Designing a minibinder against a Saccharibacteria nucleotidyltransferase domain-containing protein

Target sequence: MILVLLYQMHTVTIPPDLLAALNHNPYINELYVFGSRAVFDDDQFSDINLTAITNYPEVAEDYTHKTLDNQFSIIATYTIAQNNHEVARSFFLSGMSLFHKIDIGFLLPDKTKLFPNSTLIFQNNHTDQPAKESGKIWTESDEQHNYLDVLMGSLRYVKYQYRQEHWSAYKCYRGFIEQLAQS

Starting binder sequence: LKEIYEFFVELFSQMDKVLKEAEEEEISEEELEEKFEKYGRKGLALVEAYDKGKSKKEYRKIIDS

Co-folded model of the target and the binder:
Amino acid sequence: MILVLLYQMHTVTIPPDLLAALNHNPYINELYVFGSRAVFDDDQFSDINLTAITNYPEVAEDYTHKTLDNQFSIIATYTIAQNNHEVARSFFLSGMSLFHKIDIGFLLPDKTKLFPNSTLIFQNNHTDQPAKESGKIWTESDEQHNYLDVLMGSLRYVKYQYRQEHWSAYKCYRGFIEQLAQS
Amino acid sequence: LKEIYEFFVELFSQMDKVLKEAEEEEISEEELEEKFEKYGRKGLALVEAYDKGKSKKEYRKIIDS
Repeated sequence: MILVLLYQMHTVTIPPDLLAALNHNPYINELYVFGSRAVFDDDQFSDINLTAITNYPEVAEDYTHKTLDNQFSIIATYTIAQNNHEVARSFFLSGMSLFHKIDIGFLLPDKTKLFPNSTLIFQNNHTDQPAKESGKIWTESDEQHNYLDVLMGSLRYVKYQYRQEHWSAYKCYRGFIEQLAQS
Repeated sequence: LKEIYEFFVELFSQMDKVLKEAEEEEISEEELEEKFEKYGRKGLALVEAYDKGKSKKEYRKIIDS
């Protein structure tokens, strides 16, 4: 088990210092990778998709946010989901490609349905978690959310065109034009 | 990030205008695909410029090329 987990940390195409920073988070019980990087089918356009199992999603996210900002500098965040069972955010870090945004979902154990082909990166038993520690809520402004939503769609268009996935690229273009018409 | 977002908006607005004009001119499917792919190449160039730490001066050159 431990050797398999160490092997996964060395073979996935995710920065080791990012994984180490997440491994030190006392509120993350388990970390999984999913998507193209989990099946070793990633390319230069693949974002980093992570699922963190936690008893305290807001606290775990707050700890992660502070760690990422301190070690790497956060350029922007985007809220994917925020509810009683999940906090999910994208992070754009300084020094990384725009294509390499980091998507992390912080999920309760009982309410988690892992994405297909999720691969365990590490598992930690944190017996010493403060049960009532509050986390800061890092929700971006509406303006930032809206322009990032459009930017991420634009990046998907570029990705699909380079991969010669013309139908997917066309759908991204149509979605972009519809957003502009509504503004 | 907002700066490069604005250039993507401009790029896609140019693409939409060109594609609407192409529809009126009954161009071939192959010519339409070439026009469509051109803006994908410009989009990739914008991301590459951002990744290399370039500024809006370089983004402008890409859009206007």

The site is a largely hydrophobic, tyrosine-rich helical surface running from target Glu143 to Leu180, bordered by strands carrying Ile75 and Phe92 and a loop carrying Leu98 and Phe99. The binder lays its first two helices against it. All structures and outcomes here are computed predictions, not measurements.

Changes are always made in the binder, and residues numbered above 65 belong to the target. Each variant is built on and compared with the parent sequence, the best design up to that point.

1. Leu1, at the binder's tip, nestles among target Ile75, Phe92, Leu98, Leu148 and Leu151, while Asp16 in the first helix hydrogen-bonds to Tyr173 and touches Ile177. How do Leu1Asp and Asp16Ser together change binding? They are predicted to erode it severely. The model cannot place the binder with confidence. Burying a charge in a greasy pocket is a plausible cause, but the serine may contribute.

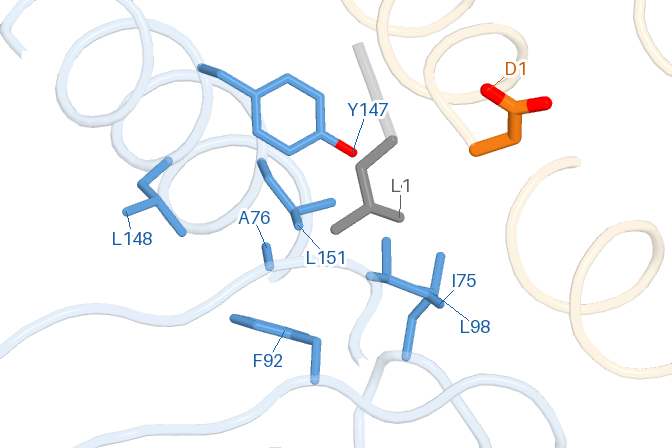
Leu1Asp near target Ile75, Phe92, Leu98 and Leu151, with the old side chain gray, the new one orange and target residues blue. The close-ups each come from a single predicted structure, whose polar contacts are dashed; the text follows the consensus of the predictions, so the two can differ.

2. Would Met15Val, where the first helix rests on target Tyr157 and Tyr173, be expected to raise or lower binding? It is predicted to lower it, and by a lot. Valine keeps Tyr173 but loses Tyr157, and packing loosens at binder Ile4, Phe8 and Val9. It is probably too short to bridge the tyrosines.

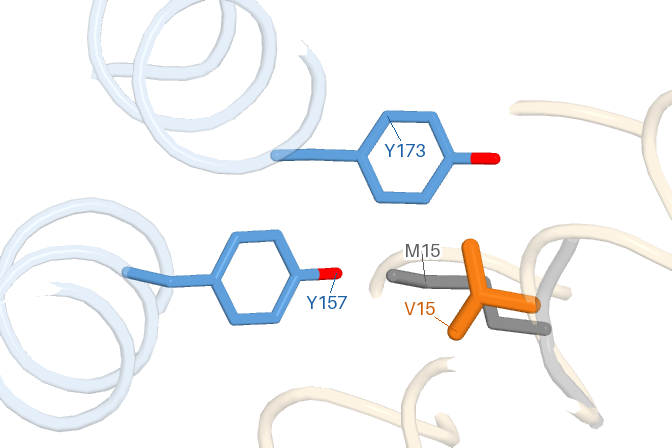
Met15Val beside target Tyr157 and Tyr173.

3. Phe12 in the first helix lies against target Ser154, Tyr157, Tyr173 and Phe176, and Glu37 in the second touches His166. Does a variant with Phe12Val and Glu37Thr at least match the parent sequence? No, it is predicted to fall far short. Thr37 hydrogen-bonds to Gln161, but Val12 touches only Ile177. A vacated aromatic pocket may be responsible, though the effects cannot be separated here.

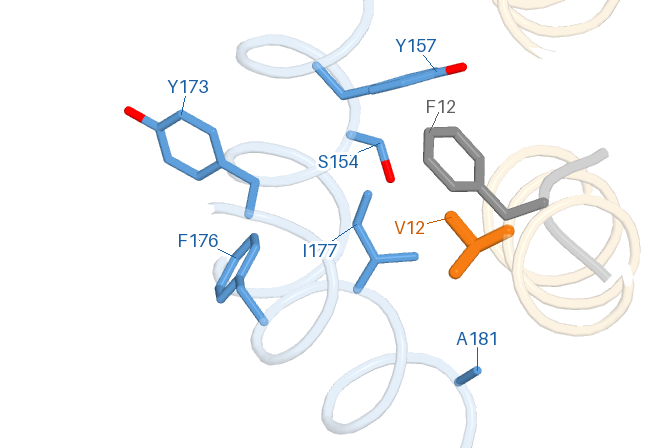
Phe12Val with target Ser154, Tyr157, Tyr173, Phe176 and Ile177.

4. What happens with Tyr39Phe, at a second-helix position that just grazes target Tyr157? Predicted binding is roughly unchanged, and the parent sequence stays. Phenylalanine makes the same glancing contact, so the hydroxyl seems to add little.

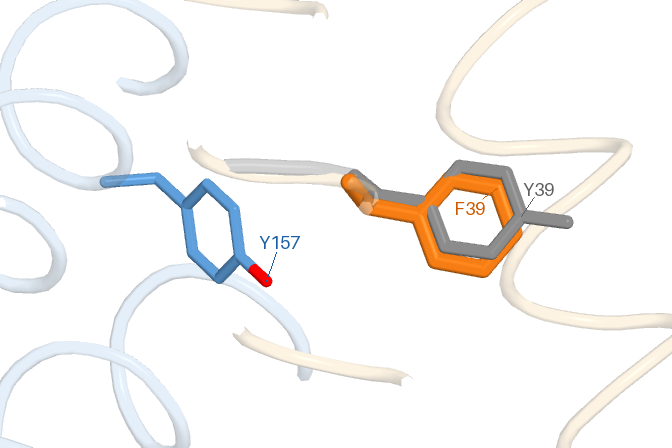
Tyr39Phe near target Tyr157.

5. How does Tyr5Ile, replacing a first-helix ring that leans on target Tyr147 and Val150, stack up against the parent sequence? Far behind it in the predictions. Isoleucine keeps those partners and adds Leu151, but binder Leu1 and Ile4 lose Leu98, and Leu1 also leaves Phe92. The branched side chain may seat this end of the helix differently.

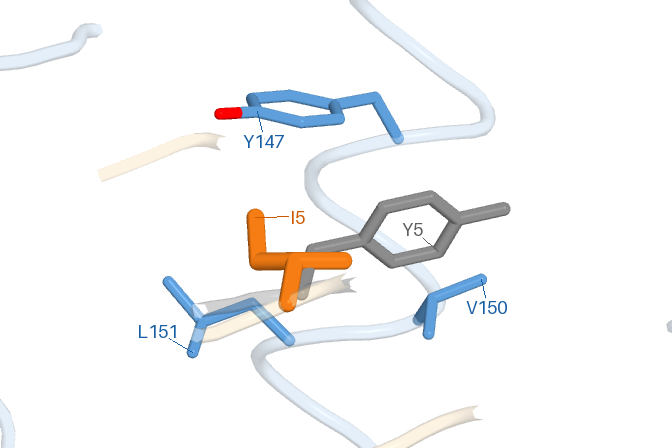
Tyr5Ile with target Tyr147, Val150 and Leu151.

6. Will Phe12Arg, in the pocket lined by target Tyr157, Tyr173 and Phe176, let the binder engage more strongly? No, much less strongly, according to the model. Arginine hydrogen-bonds to Ser154 but gives up the aromatic packing. A polar bond is apparently poor compensation for a ring here.

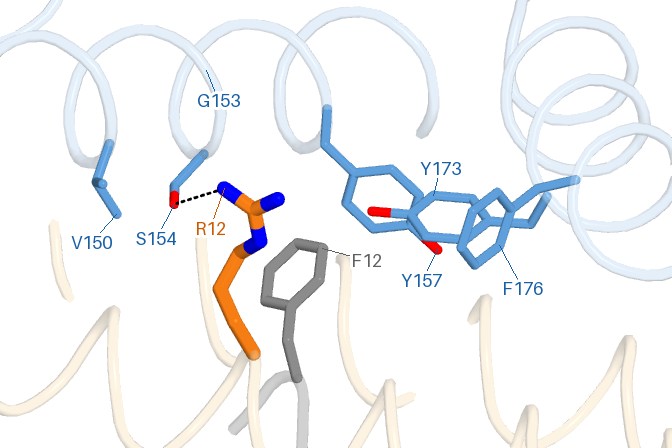
Phe12Arg with target Ser154, Tyr157, Tyr173 and Phe176.

7. How does Phe8Gln, where the first helix covers target Leu151, Ser154, Leu155 and Val158, change binding? It leaves predicted binding about as is, and the change is not kept. Glutamine retains only Ser154, while binder Tyr5 picks up Leu151. That may partly compensate, but the contacts do not fully explain the tolerance.

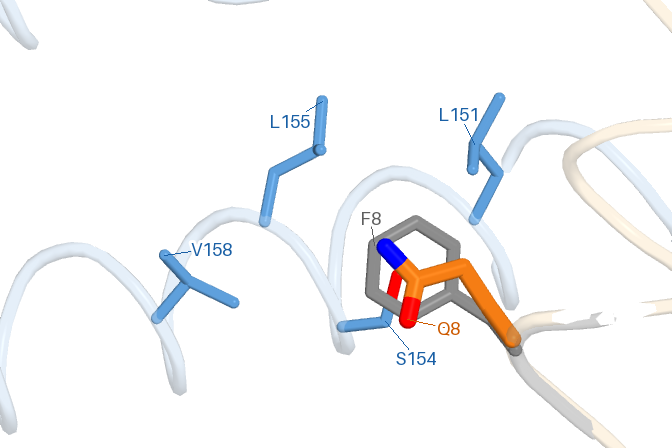
Phe8Gln with target Leu151, Ser154, Leu155 and Val158.

8. Tyr5 rests on target Tyr147 and Val150, and Leu44 in the second helix meets Phe99, Val158 and Tyr162. Would Tyr5Phe with Leu44Tyr be expected to raise or lower binding? The pair is predicted to lower it. Both keep their partners, Phe5 adds Leu151 and Tyr44 adds the target's Phe45, while binder Ile4 loses Leu151. The contacts offer no clear explanation, and either change could be responsible.

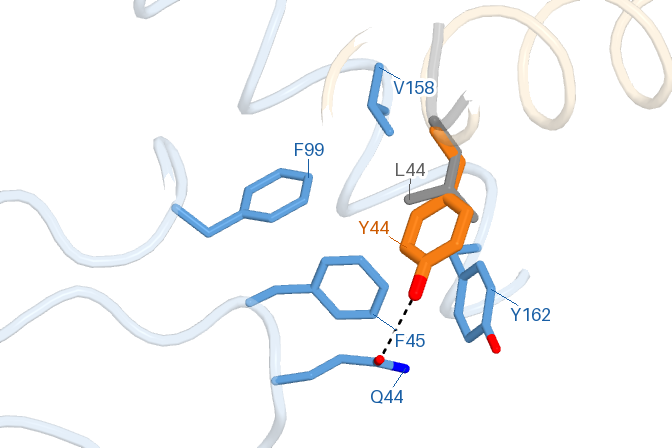
Leu44Tyr with target Phe45, Phe99, Val158 and Tyr162.

9. Lys2, opening the first helix, forms a salt bridge with target Glu143 and touches Tyr147, while Tyr50 in the second helix lies on Leu98. Is a variant with Lys2Met and Tyr50Met at least as good as the parent sequence? No, it is predicted to be far worse. No reliable binding arrangement emerges. Removing the charge, the ring or both may unsettle this end of the interface.

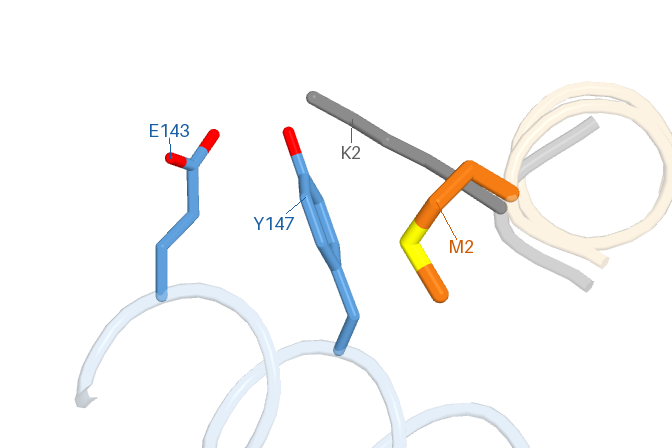
Lys2Met near target Glu143 and Tyr147.

10. What happens if Met15Phe replaces the methionine spanning target Tyr157 and Tyr173? Predicted binding improves, and this variant becomes the parent sequence. Phenylalanine touches the same tyrosines, although some packing at binder Leu1, Phe8 and Asp16 is lost. A broad, rigid ring probably fits them better than flexible methionine or short valine.

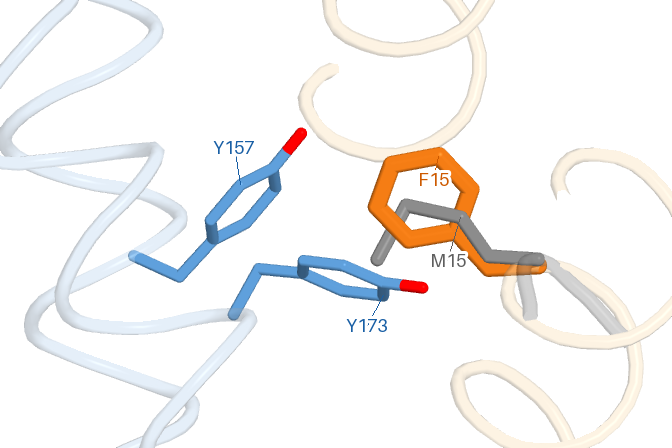
Met15Phe beside target Tyr157 and Tyr173.

11. How does Phe12Ile, at the position facing target Ser154, Tyr157, Tyr173 and Phe176, compare with the new parent sequence? Its modelled binding is far behind. Isoleucine touches Phe176 and Leu180 but neither tyrosine, and binder Phe15 loses Tyr157. Being hydrophobic is evidently not enough, and the pocket seems to need a large, flat group.

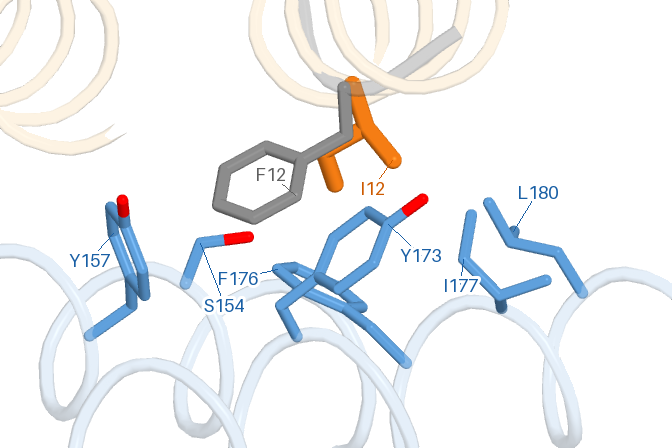
Phe12Ile with target Tyr157, Tyr173, Phe176 and Leu180.

12. With Phe12 in its aromatic pocket and Tyr50 on target Leu98, will Phe12Glu and Tyr50Trp let the binder engage more strongly? No, much less strongly in the prediction. Trp50 adds Ile75, while Glu12 hydrogen-bonds to Ser154 and touches Phe176 but misses the tyrosines. Binder Asp16 also loses its bond to Tyr173. The result fits the other replacements of Phe12, though tryptophan may share the cost.

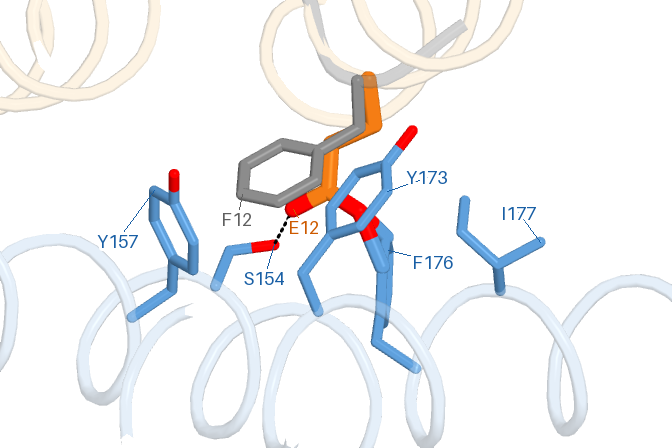
Phe12Glu with target Ser154, Tyr157, Tyr173 and Phe176.

13. Lys2 pairs with target Glu143 and touches Tyr147, while Glu37 now only brushes Gln161. How do Lys2Val and Glu37Lys change binding? They are predicted to erode it sharply. Val2 keeps Tyr147 but cannot form the salt bridge, and Lys37 remains peripheral. The lost charge pair is the likelier cause, although it is not tested alone.

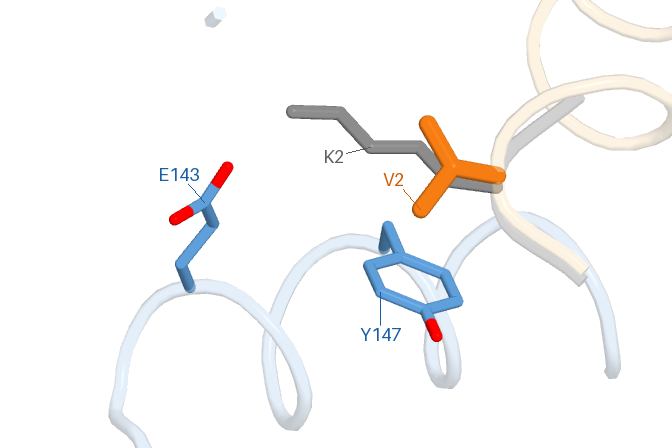
Lys2Val near target Glu143 and Tyr147.

14. Would Lys2Glu and Tyr50Trp, replacing the partners of target Glu143 and Leu98 respectively, be expected to raise or lower binding? Lower it, the predictions say. Glu2 puts a negative charge near Glu143 and leaves Tyr147, while Trp50 keeps Leu98 and adds Ile75. Repulsion plausibly outweighs any added packing, but neither change is isolated.

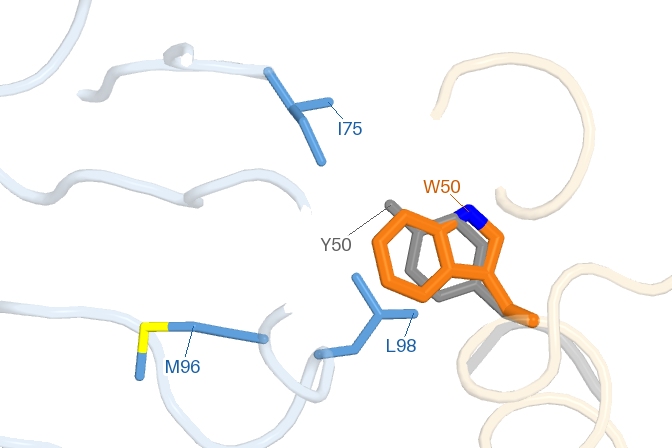
Tyr50Trp with target Ile75, Met96 and Leu98.

15. Does Leu1Phe, at the tip now touching target Ile75, Phe92 and Leu151, at least equal the parent sequence? No, its predicted binding falls far short. The ring adds Ala76, Leu98 and Leu148, but neighboring Lys2 loses its salt bridge to Glu143. The extra bulk may shift the binder's tip enough to break that pair.

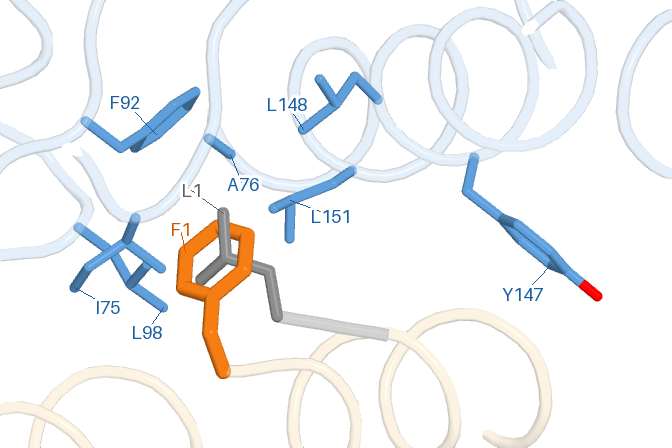
Leu1Phe with target Ile75, Ala76, Phe92, Leu98, Leu148 and Leu151.

16. Gly40 in the second helix makes only faint contact with target Tyr157, Val158 and Gln161, and Ile63 in the third has no lasting target contact. What happens with Gly40Ala and Ile63Val? Predicted binding improves, and both changes are kept. Ala40 settles against Gln161 and Tyr162, binder Leu44 loses Val158, and Val63 stays off the interface. The added methyl probably fills a small gap and steadies the helix, though an indirect effect of valine cannot be excluded.

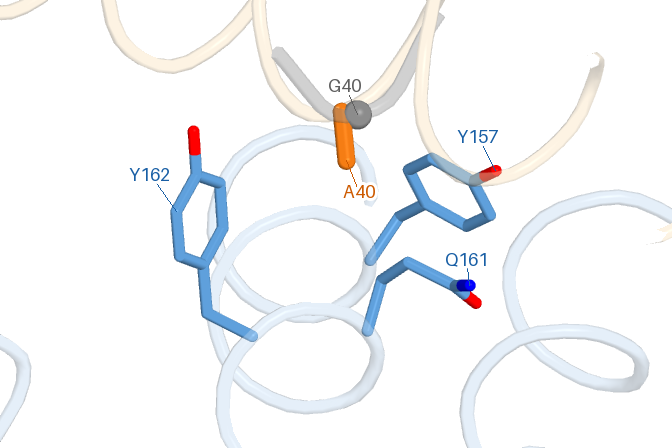
Gly40Ala with target Tyr157, Gln161 and Tyr162.

The best design overall carries Met15Phe, Gly40Ala and Ile63Val. It is predicted to bind far better than the starting binder, and its interface is modelled with confidence.

Final binder sequence: LKEIYEFFVELFSQFDKVLKEAEEEEISEEELEEKFEKYARKGLALVEAYDKGKSKKEYRKIVDS

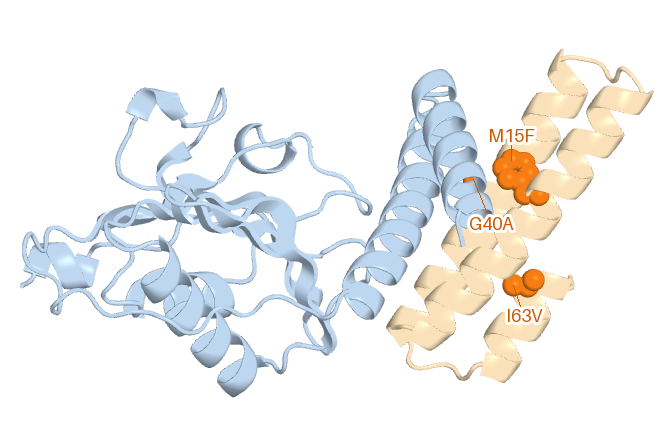
The final complex, with the target pale blue, the binder pale orange and side chains that differ from the start as orange spheres.

What does this target want from a binder? The predictions favor phenylalanine at binder positions 12 and 15, against target Tyr157 and Tyr173, with Phe12 also reaching Phe176. At the tip, they favor leucine at position 1 in the hydrophobic pocket, lysine at 2 opposite Glu143, and tyrosine at 5 on Tyr147. Alanine appears to suit position 40, while position 8 tolerates glutamine and 39 tolerates phenylalanine.

The final model also keeps Asp16 bonded to Tyr173, Phe36 on Tyr157 and Tyr170, and Glu33 bonded to Gln161 and His166. Leu44, Val47 and Tyr50 cover the target's Leu98 and Phe99, and Asp51 hydrogen-bonds to Ser97 and the Leu98 backbone. None of these binder residues is changed on its own, so their importance is inferred.

The predictions argue against aliphatic or charged replacements at position 12, a short side chain at 15, isoleucine at 5 and extra bulk at 1. Less certainly, they disfavor a charge at 1 or losing the positive charge at 2. Added contacts are no guarantee of better predicted binding, especially when they displace a neighbor's.